# Editing a minibinder against HpxZ

The target was the bacterial oxalurate catabolism protein HpxZ: MIAPGDIDAPEVLAELAAIFRDYERALMDNDVAALNRYFWADARVTRYGIADRQWGIDELVAYRAATPAPNFTRSLHHLRLHAFGPDLAVAQVEFLRSDTPLRGFQTQTWARLPEGWRIVAAHVSMIAFEDKA

The starting design was a 73-residue minibinder: RIYFDFDDDNLEQFARYYVRQLIEAEEEEEEEDGDEYGYEASERVIRGFVDFFDDLSPRSQVRLLAILARLLQ

Structure prediction before any mutation:
């Protein structure tokens, strides 16, 4: 059972914030080796993308190898990190890209495995987003 | 240039983390009785904070500073 004092431990959040920053840099640099390393090397890892889906690390590796470098910039907004104990966390963020008016929404589940923090499940979407006046 | 823009709940936790890290570093420096090592731990904490702070959006920087000022009163 996770005790209330073990939720959002600041040292865990600080560690995850650094990893998330490094992940974003790897993504925009199209550092395929780093990106593959951030994902859980297991048949059970999942990524649901904006227009695709990968089940298992082999599909993720193939996806990264086939994906060209971004030709856009993006900004991150409303980053939310929640840790449940020292070894499990959720990162959520909204993003805007320079090449579309759609707003992106991203959720990643991170687990601290023996080899370090890894994404075990990812979901990203982009939708038309309207602010109500 | 891309800046990270954290919400207030995360900024609160980061502020508490860095304050605690500095206090613990100063306590460790006092316990070791070594003037030669007097500020190395606290200097590492400060450098880590500055590196983190520099990647924040201006909005997040201002809000983090306000939170830190409140915590240190």
């Amino acid at each position: 059972m996770i005790a209330p004092g073990d939720i959002d431990a600041p040292e865990v959040l600080a560690e995850l914030a650094a990893i998330f920053r490094d992940y974003e840099r790897a993504l925009m640099d199209n550092d395929v080796a780093a990106l593959n390393r951030y994902f859980w090397a297991d048949a059970r890892v999942t990524r649901y993308g904006i227009a695709d889906r990968q089940w298992g690390i082999d599909e993720l590796v193939a996806y990264r190898a086939a994906t060209p470098a971004p030709n856009f910039t993006r900004s991150l907004h409303h980053l939310r990190l929640h840790a449940f104990g020292p070894d499990l966390a959720v990162a959520q963020v909204e993003f805007l890209r320079s090449d579309t008016p759609l707003r992106g929404f991203q959720t990643q589940t991170w687990a601290r495995l023996p080899e370090g923090w890894r994404i075990v499940a990812a979901h990203v979407s982009m939708i038309a987003f309207e602010d109500k006046a | 240039r891309i800046y990270f823009d954290f919400d207030d709940d995360n900024l609160e936790q980061f502020a508490r983390y860095y304050v605690r890290q500095l206090i613990e570093a100063e306590e460790e420096e006092e316990e070791e009785d070594g003037d030669e090592y007097g500020y190395e731990a606290s200097e590492r904490v400060i450098r880590g904070f500055v590196d983190f702070f520099d990647d924040l959006s201006p909005r997040s920087q201002v809000r983090l500073l306000a939170i830190l000022a409140r915590l240190l009163q």

The site on the target combined a helical stretch from Pro10 to Arg25, the preceding Asp8 and Ala9, and a mostly extended segment from Ser75 to Leu81. The binder laid its first strand along that segment and its first helix against the target's Pro10 to Ala17, while its second helix reached the target's Arg21. All structures and binding effects described here were computed, not measured.

## Round 1: D5E

With D5E, predicted affinity rose sharply, and the variant became the current lead. In the binder's strand, Asp5 had formed backbone hydrogen bonds with the target's His78 and Leu79; Glu5 kept only the latter. Elsewhere, the binder's Asp7 gained a backbone bond to Leu79, Ile2 reached the target's Met28, and Phe6 met its Ala17. The longer acid may have helped the whole segment settle.

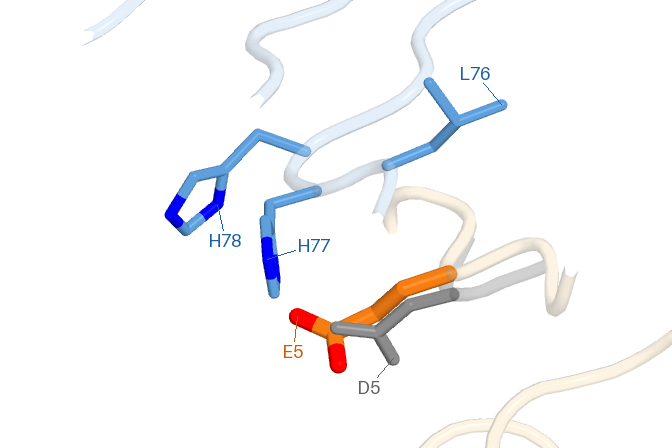
D5E near the target's Leu76, His77 and His78, with the old side chain gray, the new one orange and target residues blue. These views use one predicted model apiece and draw its polar contacts as dashes; a bond that most other predictions lack is treated as absent in the text.

## Round 2: D54R

D54R was predicted to weaken binding greatly. Neither side chain at this second-helix position held a steady target contact. The binder's Gln13 lost its hydrogen bond to the backbone of the target's Asp8, but the contacts did not reveal how the charge reversal might cause that.

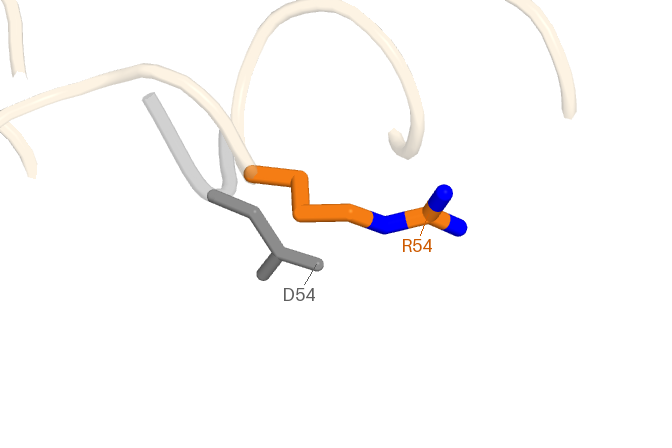
D54R, with no target residue close enough to draw.

## Round 3: N10T

The modelled interface deteriorated badly with N10T. Asn10, in the binder's first helix, had rested against the target's Leu81 and hydrogen-bonded to its backbone. Thr10 only grazed the target's Asp8 and Leu13, and the binder shifted, rearranging the packing of its Ile2 and Phe4. Threonine was probably too short to replace the amide's bond.

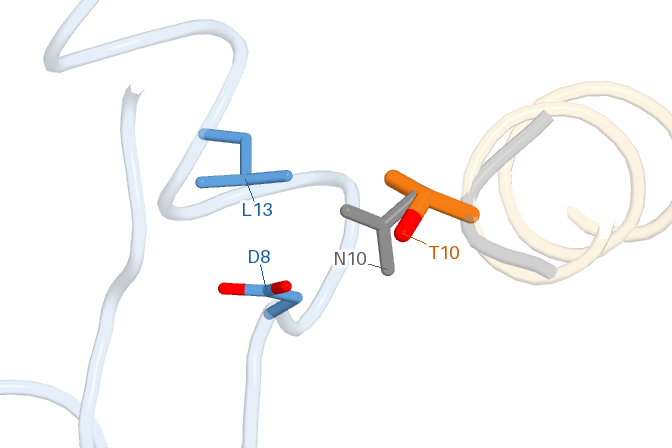
N10T near the target's Asp8 and Leu13, with the old binder laid onto the new pose.

## Round 4: E5R

E5R was far inferior by the score. Glu5 had paired with the backbone of the target's Leu79, whereas the arginine variant could not be placed reliably. Since arginine offers the same backbone groups, its charge or bulk was the likely problem.

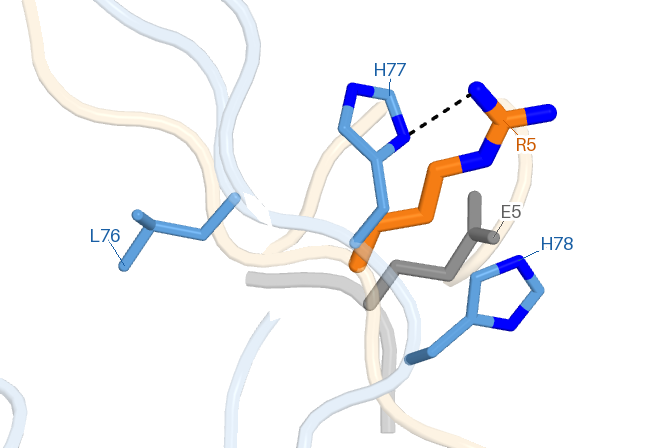
E5R beside the target's Leu76, His77 and His78.

## Round 5: Y17D

Y17D was expected to reduce affinity severely. The ring of Tyr17, in the binder's first helix, had covered the target's Pro10, Glu11 and Ala14. With aspartate, no dependable binding mode emerged, plausibly because a short acid left that patch uncovered and repelled Glu11.

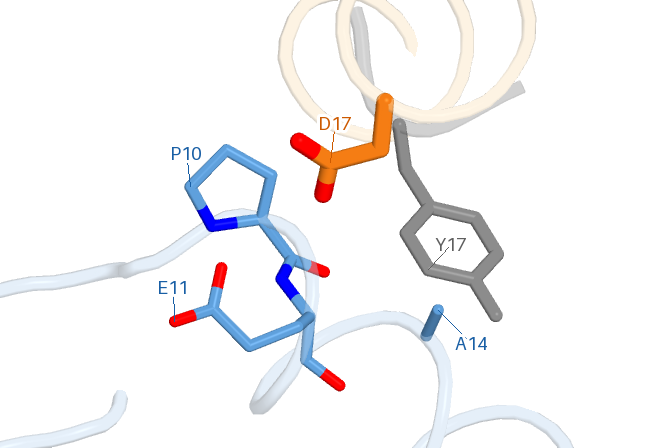
Y17D laid onto the earlier pose, near the target's Pro10, Glu11 and Ala14.

## Round 6: I2M

Predicted affinity fell steeply with I2M. Ile2, just before the binder's strand, had touched the target's Glu24, Met28 and Leu76; Met2 retained only Glu24. The binder's Glu5 gained a hydrogen bond to the target's His77, but Gln13 lost its hold on the target's Asp8 and Pro10. An unbranched chain seemed to fill this spot poorly.

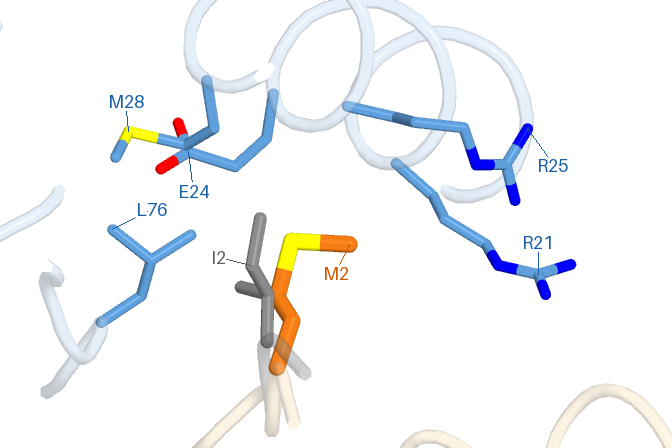
I2M among the target's Arg21, Glu24, Arg25, Met28 and Leu76.

## Round 7: I2W

I2W was also predicted to weaken binding greatly. Trp2 lay against the target's Arg21, Glu24 and Arg25, leaving Met28 and Leu76. The binder's Phe4 and Phe6 each lost some packing, and Asp7 lost its backbone bond to the target's Leu79, suggesting that the bulky ring disturbed the strand.

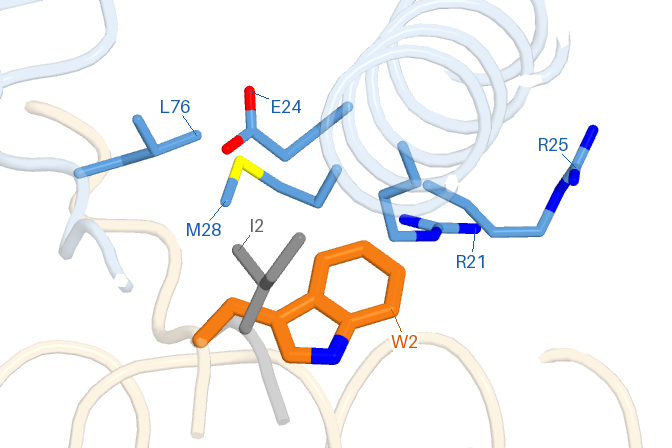
I2W among the target's Arg21, Glu24, Arg25, Met28 and Leu76.

## Round 8: Y18F

Y18F proved far inferior by the score. Neither ring at this first-helix position steadily touched the target, although the binder's Gln13 again lost its bond to the target's Asp8. The hydroxyl may have mattered within the binder; the contacts left this unexplained.

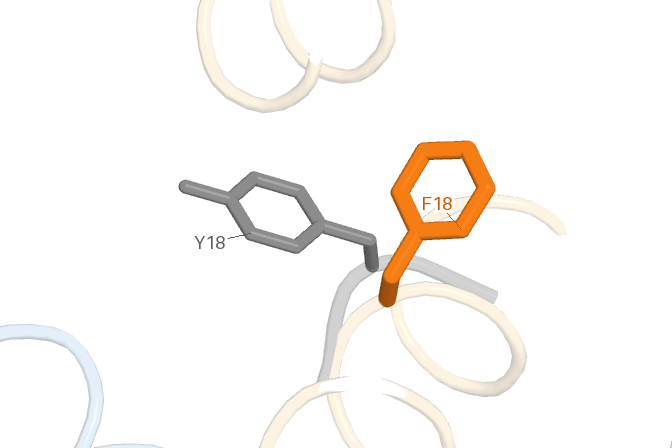
Y18F, with no target residue near enough to show.

## Round 9: F4M

F4M was predicted to strengthen binding and was carried into the current lead. In the binder's strand, Phe4 had contacted the target's Phe20, Arg21, Glu24, Leu76 and Leu79, while Met4 kept only Arg21 and Leu79. The binder's Ile2 traded the target's Met28 for Arg21 and Arg25, and Tyr3 gained its Ser75. A slimmer, flexible side chain may have let these neighbours sit better.

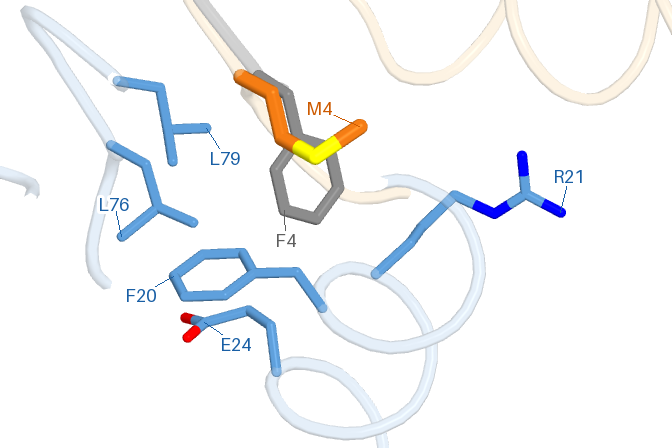
F4M among the target's Phe20, Arg21, Glu24, Leu76 and Leu79.

## Round 10: Y17F

Y17F left predicted affinity essentially unchanged, so Tyr17 stayed. Phenylalanine covered the same Pro10, Glu11 and Ala14 on the target, implying that the ring did the work and the hydroxyl was dispensable.

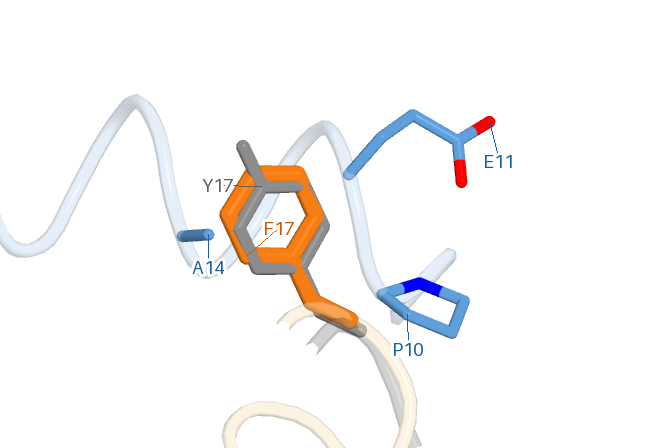
Y17F against the target's Pro10, Glu11 and Ala14.

## Round 11: M4I

M4I was expected to reduce affinity. Ile4 kept methionine's contacts with the target's Arg21 and Leu79 and added Leu76, so lost contacts were not the explanation. Like phenylalanine, branched isoleucine may have been less adaptable here than methionine.

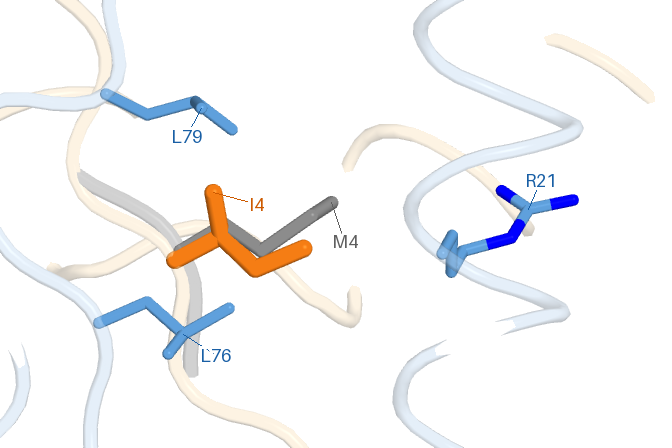
M4I beside the target's Arg21, Leu76 and Leu79.

## Round 12: E5T

With E5T, the modelled interface deteriorated. In the current lead, Glu5 made backbone bonds with the target's Leu76, His78 and Leu79, and Thr5 preserved them all, with only modest packing changes elsewhere. Together with aspartate and arginine, this suggested a preference for a long acidic side chain, though no contact showed why.

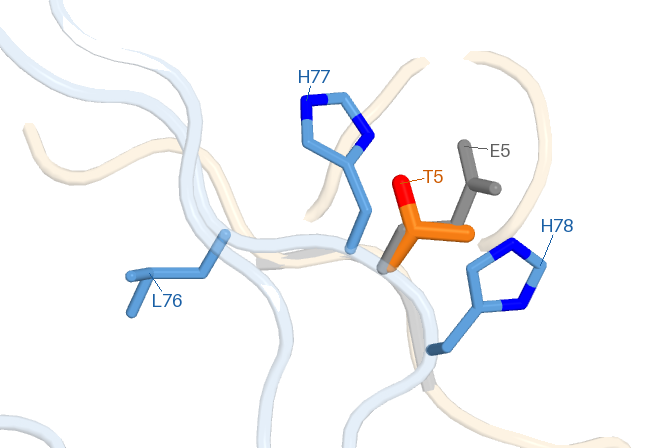
E5T beside the target's Leu76, His77 and His78.

## Round 13: I2L

The modelled interface improved with I2L, which joined the current lead. Leu2 rested on the same Arg21, Glu24 and Arg25 of the target as Ile2 had, while the binder's Phe52 replaced Asp55 in packing against Arg21. Leucine's shape perhaps better matched the hydrocarbon portions of those charged side chains.

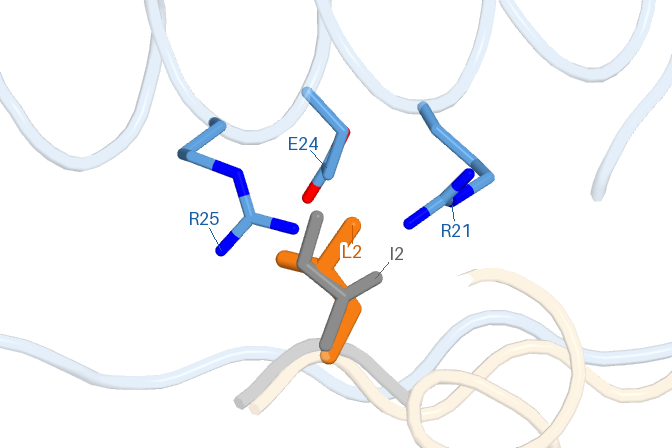
I2L against the target's Arg21, Glu24 and Arg25.

## Round 14: R20N

R20N made no appreciable difference by the score and was not kept. Arg20, in the binder's first helix, had formed a salt bridge with the target's Glu11, and Asn20 made no lasting contact. The bridge apparently contributed little, as is common for ion pairs exposed to water.

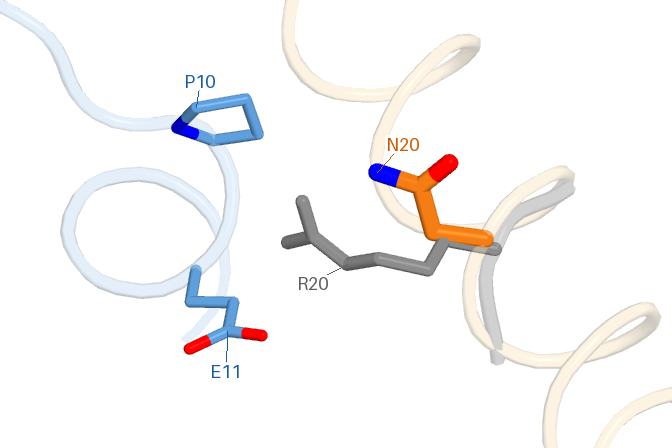
R20N near the target's Pro10 and Glu11.

## Round 15: N10T

Applied to the current lead, N10T again made predicted affinity fall steeply. Asn10 had still gripped the target's Leu81, and with threonine the binder found no convincing placement. The intervening edits had evidently not made this anchor expendable.

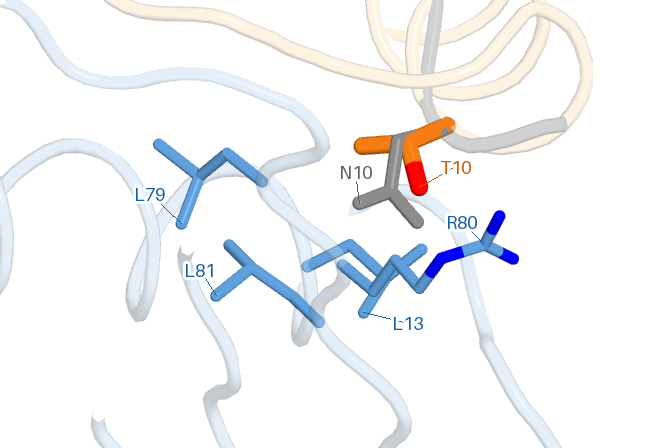
N10T laid onto the earlier pose, near the target's Leu13, Leu79, Arg80 and Leu81.

## Round 16: F6Y

Predicted binding held level with F6Y, and Phe6 remained. In the loop after the binder's strand, both rings lay against the target's Leu79 and Leu81. The binder's Met4 gained packing on the target's Phe20 and Leu76, and Asp55 replaced Phe52 against Arg21, without net benefit. The hydroxyl appeared merely tolerated.

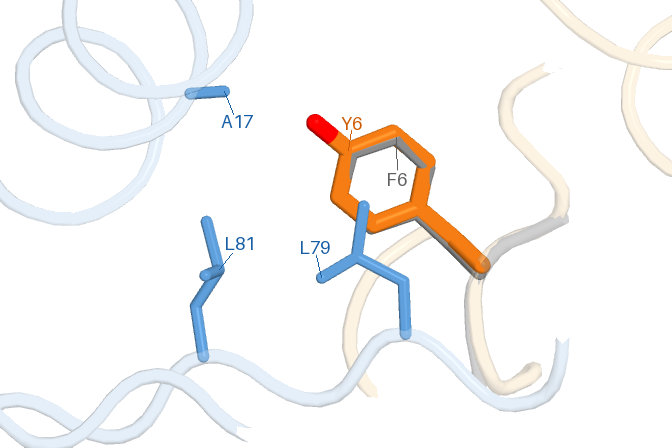
F6Y near the target's Ala17, Leu79 and Leu81.

## Round 17: Y17K

Y17K was predicted to weaken binding drastically. Without the ring over the target's Pro10, Glu11 and Ala14, the binder had no reliable position. Lysine could in principle have paired with Glu11, but both charges had now fared badly here, pointing to a need for broad nonpolar cover.

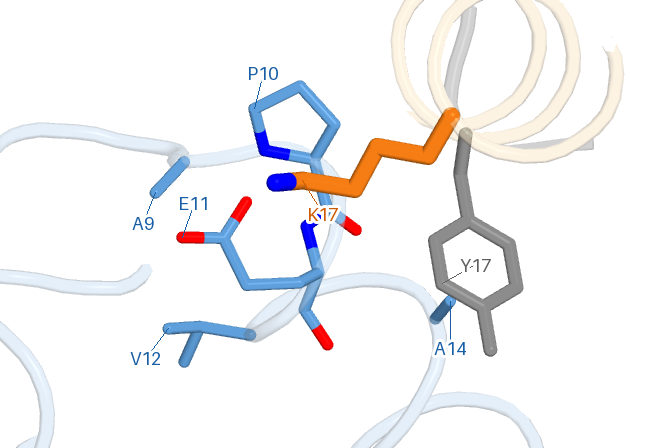
Y17K laid onto the earlier pose, near the target's Ala9, Pro10, Glu11, Val12 and Ala14.

## Round 18: R20Y

R20Y neither raised nor lowered predicted affinity noticeably, and Arg20 was retained. Tyr20 gave up the salt bridge to the target's Glu11 and formed no steady replacement, reinforcing the inference that this position was peripheral.

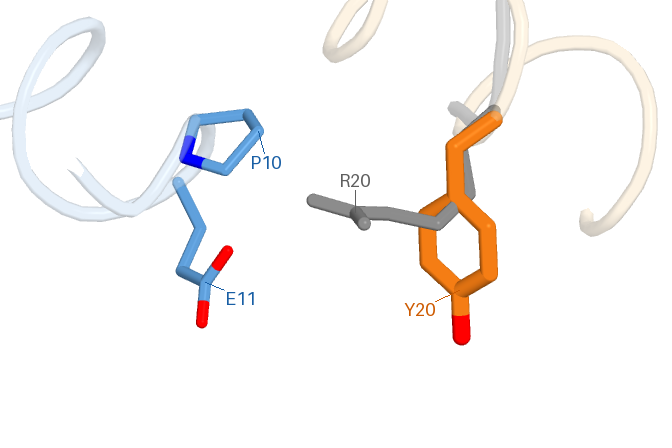
R20Y near the target's Pro10 and Glu11.

## The resulting design

The best design overall carried D5E+F4M+I2L, had a confidently modelled interface, and was far superior to the start by the score: RLYMEFDDDNLEQFARYYVRQLIEAEEEEEEEDGDEYGYEASERVIRGFVDFFDDLSPRSQVRLLAILARLLQ

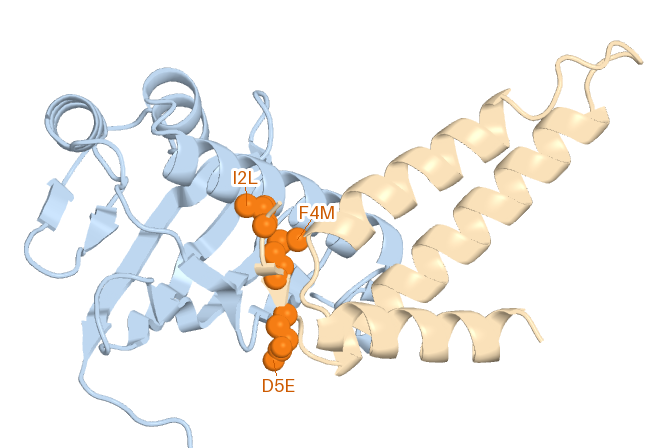
The final complex, with the target pale blue, the binder pale orange and side chains that differ from the start as orange spheres.

## What HpxZ wants from a binder

The predictions favored a binder strand paired with the target's backbone from Leu76 to Leu79. Around that pairing, they preferred leucine at binder position 2, flexible methionine at 4 and glutamate at 5, with either phenylalanine or tyrosine at 6. In the first helix, they favored Asn10 bonded to the backbone of the target's Leu81, and an aromatic ring at 17 over the target's Pro10, Glu11 and Ala14. Binder position 20 was permissive.

Other binder residues supported the modelled interface but were never edited. Tyr3 joined the strand pairing, Gln13 bonded to the target's Asp8, and Phe14 covered its Leu13, Ala14 and Ala17. Asp7 formed a salt bridge with the target's Arg80, as Asp55 did with Arg21 and Arg25.

The predictions argued most strongly against methionine or tryptophan at binder position 2, arginine at 5, threonine at 10 and a charged residue at 17, and less strongly against isoleucine at 4 or threonine at 5. They also favored leaving the binder's Tyr18 and Asp54 alone, even though neither steadily touched the target.